Biochemist: The target is the Peptidase M48 domain-containing protein from Kribbella jiaozuonensis.

Target sequence: MKEQHGRWIRGPGQNQIELAPALVADPVALIAIYAHEVGHELLLGSDRISLTRRPDHEPLTDLITVFYGLGIFTANAAYERRPRPNGRGKQPMARGYLREAALAEALAYYALLRGERRPDWDRHLDPPVRRGMRNQLAILHR

Starting minibinder: MSIKELLEQLLDKIIEFFELILENPPKDEDSKKKLKKLIEEVQKDQVKLYEEIKKESSSGSLDDEKNFDLEKIIEKKISKISKKFLKK

Backbone model:
Amino acid sequence: MKEQHGRWIRGPGQNQIELAPALVADPVALIAIYAHEVGHELLLGSDRISLTRRPDHEPLTDLITVFYGLGIFTANAAYERRPRPNGRGKQPMARGYLREAALAEALAYYALLRGERRPDWDRHLDPPVRRGMRNQLAILHR
Amino acid sequence: MSIKELLEQLLDKIIEFFELILENPPKDEDSKKKLKKLIEEVQKDQVKLYEEIKKESSSGSLDDEKNFDLEKIIEKKISKISKKFLKK
């Protein structure tokens, strides 16, 4: 009861995020939620992806947040424990739409596109996604 | 720099990044060089912001009022992006 999450609300002409600021205690998750919303505006606002024609739009939205520079926030927020995991409840956007392996692979391609074999920023990734990213990046450099 | 300032700076650079690739896709070497530099700056700013958040979280100096300020900054920037790209 004392822990609630933000949620994303679509409105005509503008998307909105409804947050209970007193209840959001995790700024990493907060930024990851807003990264996701930025991704929506970039994909949907340019009319490149239709929600009704792309059932994969939510995972795609999280994927592009990695490539535009919020991947540490997206990856670390995706698997942070929710305060109420018995919530049949609801999955606020803060939990993300990509599995850990997909996030790790996206981060590895992000590093590859930047020309990085051993990116120093991967030390900030939570250990499971960091290990996956390093493994994938090593494969990509073979 | 404060978390608020780092966040504003990062989001402004993300907006500039998307302005470059969506409205004026880079075709010449000067535009590609500008885009590459911006991508590098965005990554450095992401790392700085993450480090500052973890530092203040560890010291207990990041509270609900600061988080609310962050939310307002982000909502303002998203609204700016939405107005810019949805009208097209």

Structural biologist: All structures and effects on binding here are a prediction model's informed guesses, not measurements.

Biochemist: Hypothetically, would Asp64→Glu with Leu86→Phe make this binder worse or better?

Structural biologist: Neither, by prediction, so both are dropped. Position 64, in binder helix 3, only grazes the target's Val24 either way. In the binder's tail, Phe86 rests on target Glu41 and Gly45, which leucine only brushed, without evident benefit.

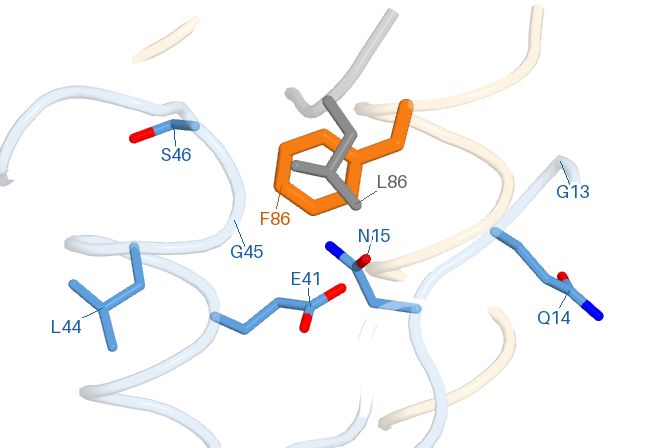
Leu86→Phe near target Glu41 and Gly45, with the old side chain gray, the new one orange and target residues blue. Each close-up shows one of several predicted models, with close polar atoms joined by dashes; the text counts only contacts that most of the models share.

Biochemist: Is Glu51→Gln with Asn67→Met favourable for binding?

Structural biologist: Yes, it is predicted to be, and both carry forward. Gln51 in helix 2 keeps glutamate's hydrogen bond to target His124. In helix 3, Met67 trades asparagine's bond to the target's Val24 backbone for packing against Val24, Pro27 and Leu30. That nonpolar patch plausibly suits methionine, though either mutation could be responsible.

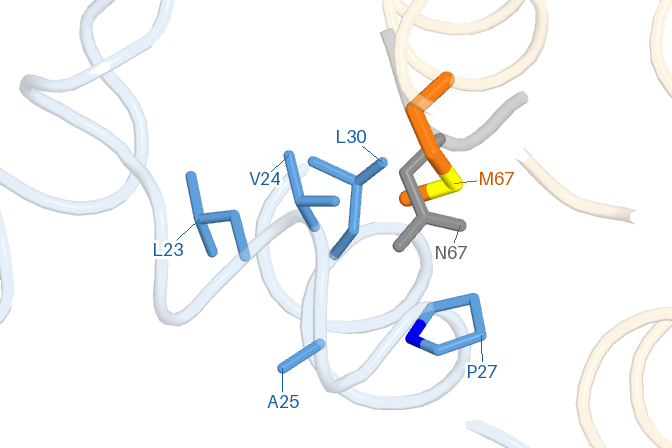
Asn67→Met beside target Val24, Pro27 and Leu30.

Biochemist: Would the Leu49→Pro, Phe68→Val variant bind better or worse than the best design so far?

Structural biologist: Far worse, the model predicts, with no reliable placement on the target. Binder Leu49 lay against target Phe73, while binder Phe68 had no consistent contact. Proline may disrupt helix 2, since it cannot donate a backbone hydrogen bond.

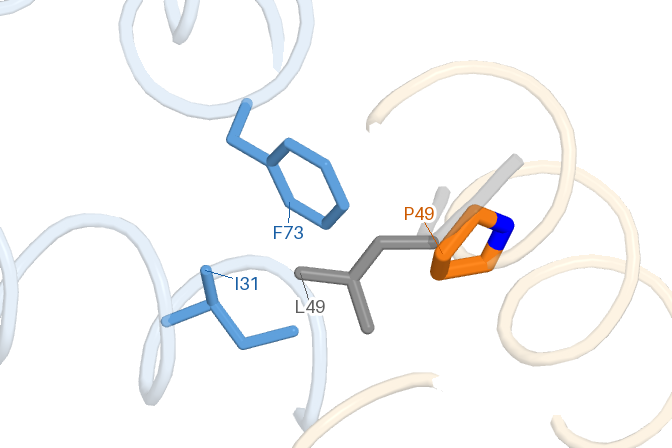
Leu49→Pro near target Ile31 and Phe73.

Biochemist: Would Leu10→Asn with Tyr50→Leu weaken or strengthen binding?

Structural biologist: The prediction is much weaker binding, with no convincing complex. Leu10 in helix 1 only skimmed target Leu70, but Tyr50 in helix 2 contacted the target's Val28, Ile72, Phe73 and His124 and hydrogen-bonded to Asn76. Leucine lacks both ring and hydroxyl, although a polar residue at 10 could also destabilize the binder.

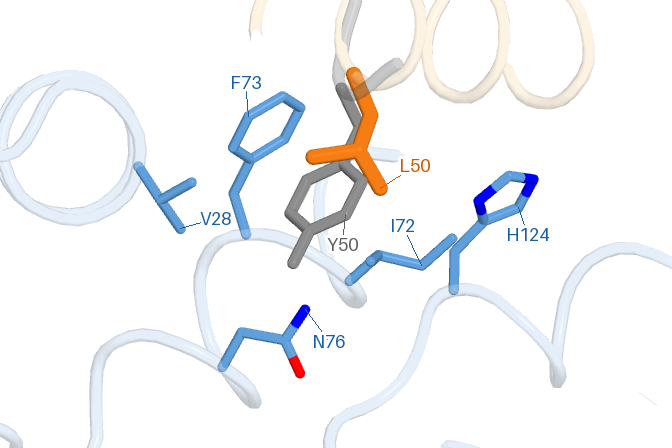
Tyr50→Leu among target Val28, Ile72, Phe73, Asn76 and His124.

Biochemist: Does Gln46→Ile with Phe68→Glu count as favourable?

Structural biologist: No, it is predicted to be strongly unfavourable, and the docking becomes uncertain. From helix 2, Gln46 hydrogen-bonded to the backbone of target Gly69, Gly71 and Ile72, which isoleucine's side chain cannot do. That seems the likelier cause, though binder position 68 changes too.

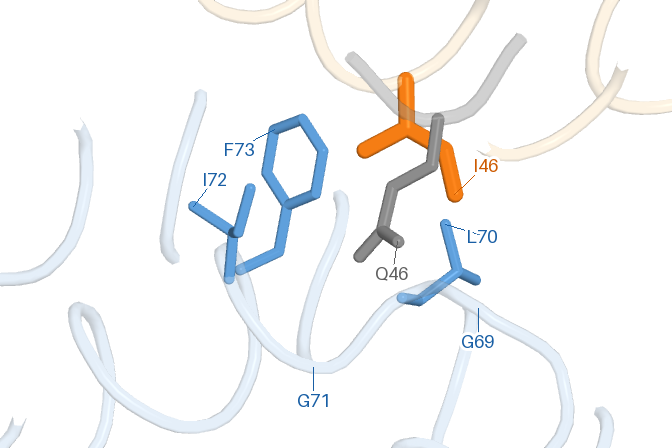
Gln46→Ile beside target Gly69, Gly71 and Ile72.

Biochemist: How would Glu71→Asp with Ile78→Asn compare with the best design so far?

Structural biologist: Worse, as modelled. In helix 3, Glu71 lay against target Tyr34, and Ile78 against target Glu37, Val38 and Glu41. The replacements merely graze the target's Leu30 and Tyr34, respectively, and binder Phe85 leaves target Leu42. These small polar side chains probably cover the target helix poorly.

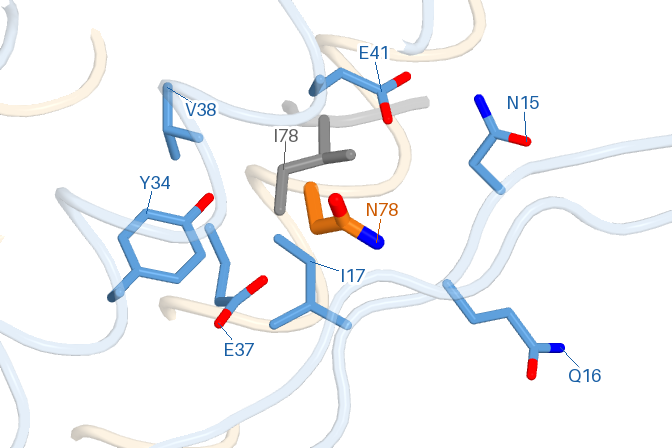
Ile78→Asn near target Tyr34, Glu37, Val38 and Glu41.

Biochemist: Would Gln43→His with Glu71→Gln make the binder worse or better?

Structural biologist: Better, by prediction, and both are kept. In helix 2, Gln43 touched the target's Tyr110, Arg114 and Trp121 but hydrogen-bonded only to Tyr110; histidine's polar ring bonds to all three. Gln71 stays against target Tyr34. Binder Glu40 gains a salt bridge to target Arg114, while a few contacts elsewhere lapse. The richer polar network may explain the gain, but neither mutation is isolated.

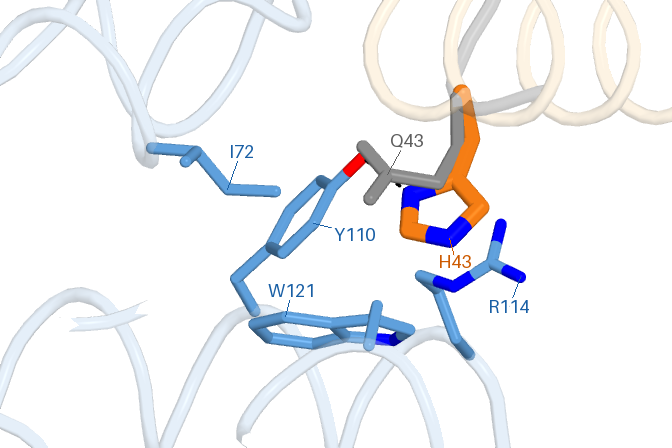
Gln43→His among target Tyr110, Arg114 and Trp121.

Biochemist: Is Phe18→Tyr with Leu49→Met a favourable change?

Structural biologist: No, the model finds it unfavourable. In helix 1, Phe18 touched target Leu42 and Tyr68; tyrosine retains only Leu42. Met49 keeps target Phe73 and adds Ile31. The new hydroxyl may sit poorly here, or methionine's flexibility may carry a cost.

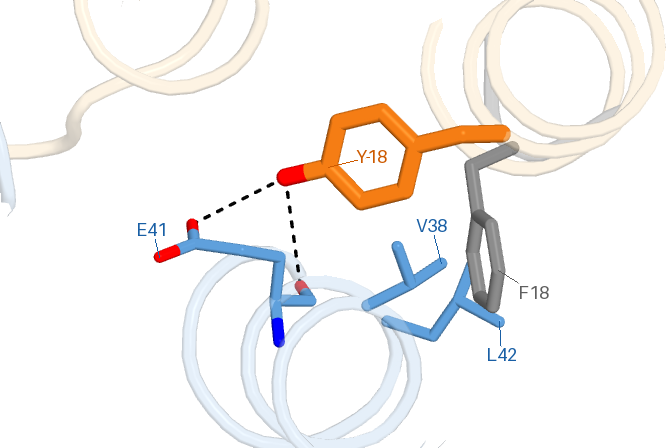
Phe18→Tyr near target Val38, Glu41 and Leu42, with the old binder laid onto the new pose.

Biochemist: Would His43→Val with Met67→Phe bind better or worse than the best design so far?

Structural biologist: Far worse, in the prediction, with no dependable binding arrangement. Valine cannot reproduce histidine's hydrogen bonds to target Tyr110, Arg114 and Trp121, and a rigid ring may not fit where methionine met target Pro27 and Leu30.

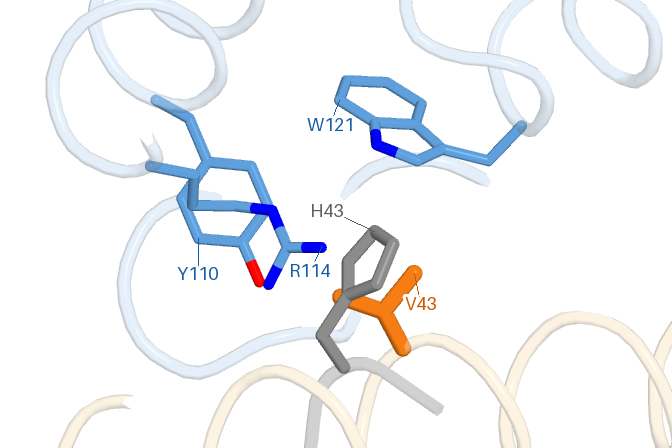
His43→Val near target Tyr110, Arg114 and Trp121.

Biochemist: Would Leu22→Gln with His43→Phe hurt or help?

Structural biologist: It is expected to hurt. Phe43 touches the same three target residues, plus Gly69, but makes no hydrogen bonds, suggesting that a ring alone is insufficient. Helix 1 also loses Leu22's packing on target Arg48, with glutamine only brushing target Ser46.

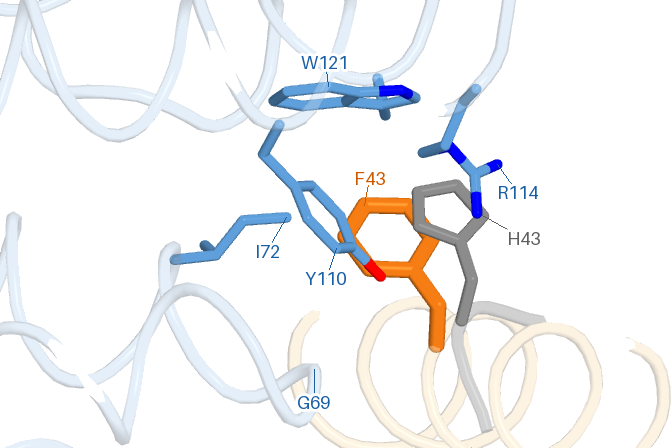
His43→Phe among target Gly69, Tyr110, Arg114 and Trp121.

Biochemist: Is Ile74→Leu with Glu75→Asp favourable?

Structural biologist: Yes, binding is predicted to improve, and both are retained. In helix 3, Ile74 rested on target Tyr34 alone, whereas leucine also reaches Leu30 and Ile31. Asp75 hydrogen-bonds to that tyrosine, which Glu75 was hardly touching. Broader nonpolar packing and a better-placed carboxylate could each contribute.

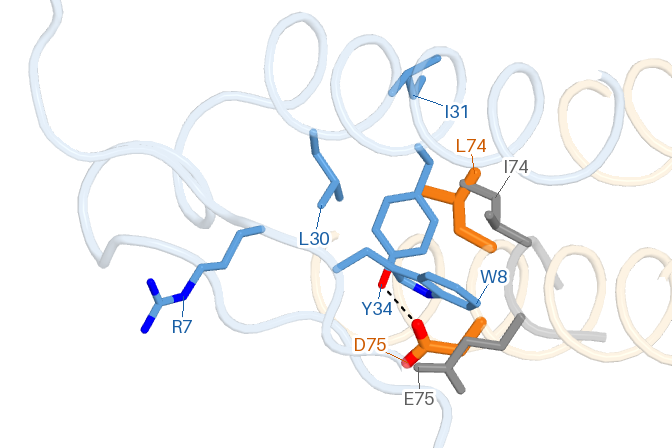
Ile74→Leu and Glu75→Asp beside target Leu30, Ile31 and Tyr34.

Biochemist: Would Leu22→Val with Ser82→Lys bind better or worse than the best design so far?

Structural biologist: About the same, by prediction, so neither stays. Leu22 was only grazing target Leu42; Val22 makes a backbone hydrogen bond to target Arg48. In helix 3, lysine replaces serine's hydrogen bond to target Glu41 with packing, and no salt bridge appears despite the opposite charges.

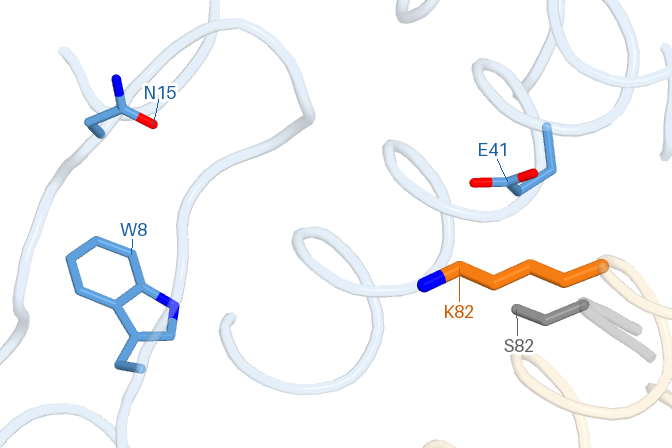
Ser82→Lys near target Asn15 and Glu41.

Biochemist: Would Ile21→Thr with Ile39→Phe make binding worse or better?

Structural biologist: Neither, as computed, and the pair is set aside. Both isoleucines lacked steady contacts. Thr21 in helix 1 skims target Tyr68, while Phe39 in helix 2 meets target Tyr110, Leu113 and Arg114. Binder His43 loses its bond to Arg114, perhaps offsetting that packing.

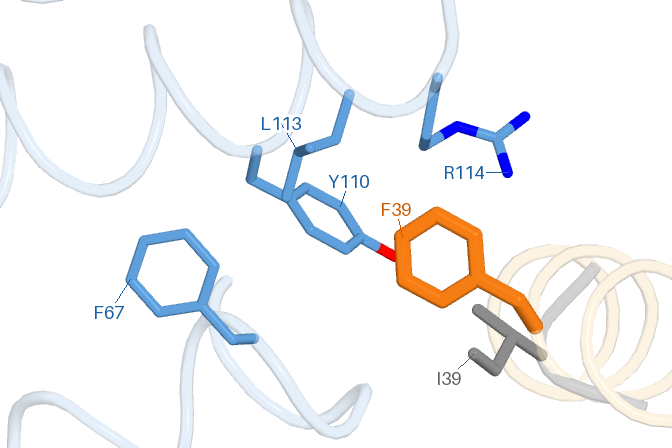
Ile39→Phe beside target Tyr110, Leu113 and Arg114.

Biochemist: Is Gln46→Leu with Leu62→Phe favourable?

Structural biologist: No, it is predicted to be very unfavourable, leaving the binder's position unresolved. Leucine approaches glutamine's size but cannot make its hydrogen bonds to the target backbone. Enlarging Leu62, a binder loop residue resting on target Pro27, could also matter.

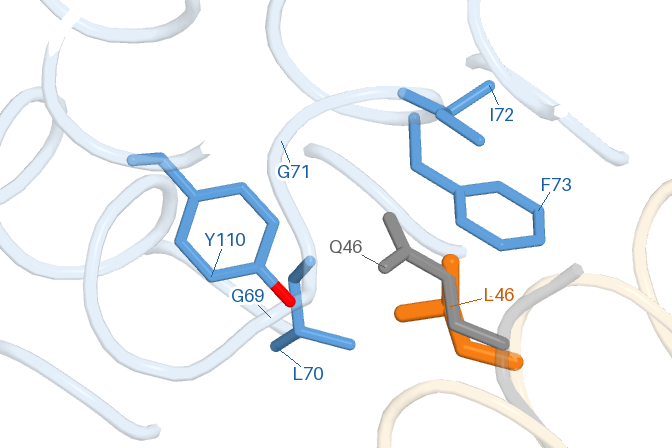
Gln46→Leu beside target Gly69, Gly71 and Ile72.

Biochemist: How would Gln46→Asp with Leu62→Ile fare against the best design so far?

Structural biologist: Far worse, the model says, and it yields no trustworthy complex. Isoleucine is a modest change beside target Pro27. Aspartate is polar, but shorter than glutamine and unable to donate hydrogen bonds when charged. All three replacements at binder position 46 suggest that its amide matters, though each has a companion mutation.

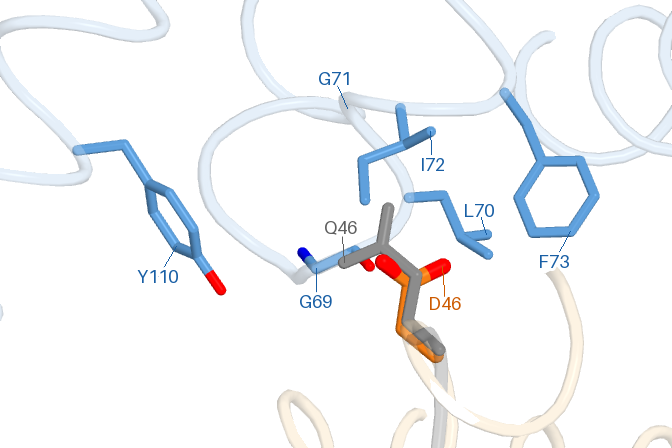
Gln46→Asp beside target Gly69, Gly71 and Ile72.

Biochemist: Would Phe17→Leu with Phe18→Ala make the binder worse or better?

Structural biologist: Neither, by prediction, so both are left out. In helix 1, Leu17 settles against target Tyr68, which Phe17 only brushed, and binder Ile21 joins it. Ala18 still touches target Leu42 and Tyr68, so the ring at 18 seems dispensable, at least alongside Leu17.

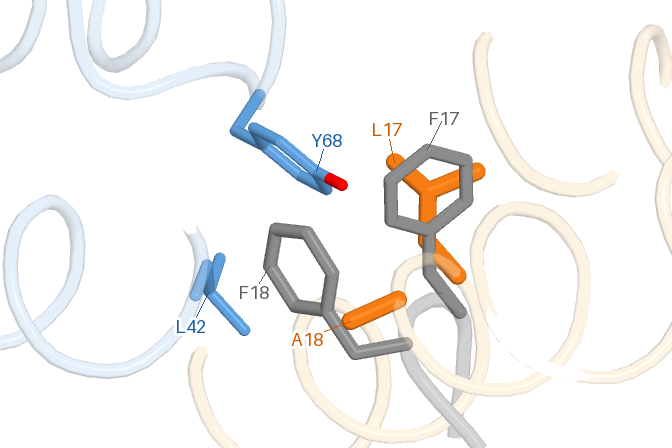
Phe17→Leu and Phe18→Ala near target Leu42 and Tyr68.

Biochemist: Which design is best overall?

Structural biologist: The one combining Gln43→His, Glu51→Gln, Asn67→Met, Glu71→Gln, Ile74→Leu and Glu75→Asp. It is predicted to bind far better than the start, with a confidently modelled interface.

Final sequence: MSIKELLEQLLDKIIEFFELILENPPKDEDSKKKLKKLIEEVHKDQVKLYQEIKKESSSGSLDDEKMFDLQKILDKKISKISKKFLKK

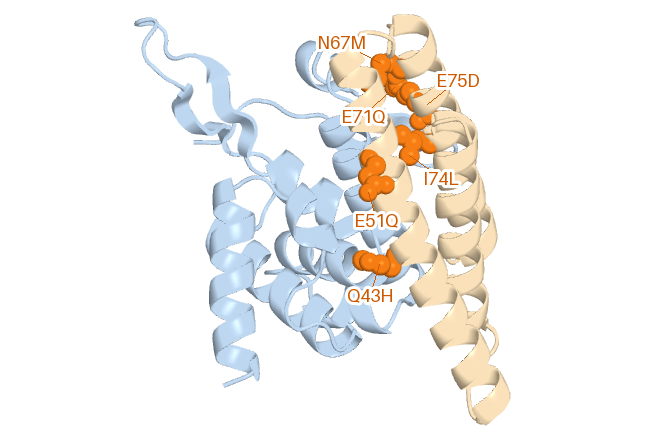
The final complex, with the target pale blue, the binder pale orange and side chains that differ from the start as orange spheres.

Biochemist: What does this target want from a binder?

Structural biologist: The predictions favour precise hydrogen bonding from helix 2: Gln46's amide against the target backbone at Gly69, Gly71 and Ile72, His43's polar ring at target Tyr110 and Arg114, and Tyr50 reaching target Asn76 amid nonpolar packing.

On helix 3, they favour nonpolar Met67, Leu74 and Ile78 along the target's surface from Pro27 to Val38, with Asp75 bonding to target Tyr34. Helix 1 covers the target's Leu42, Tyr68 and Leu70 with nonpolar side chains and tolerates some variation.

Since mutations come in pairs, individual roles remain inferred. The predictions argue against replacing the binder's Gln46 or Tyr50, purely nonpolar residues at 43, proline within helix 2, and small polar residues at 78. Extra packing at 39 or 86 brings no clear predicted gain.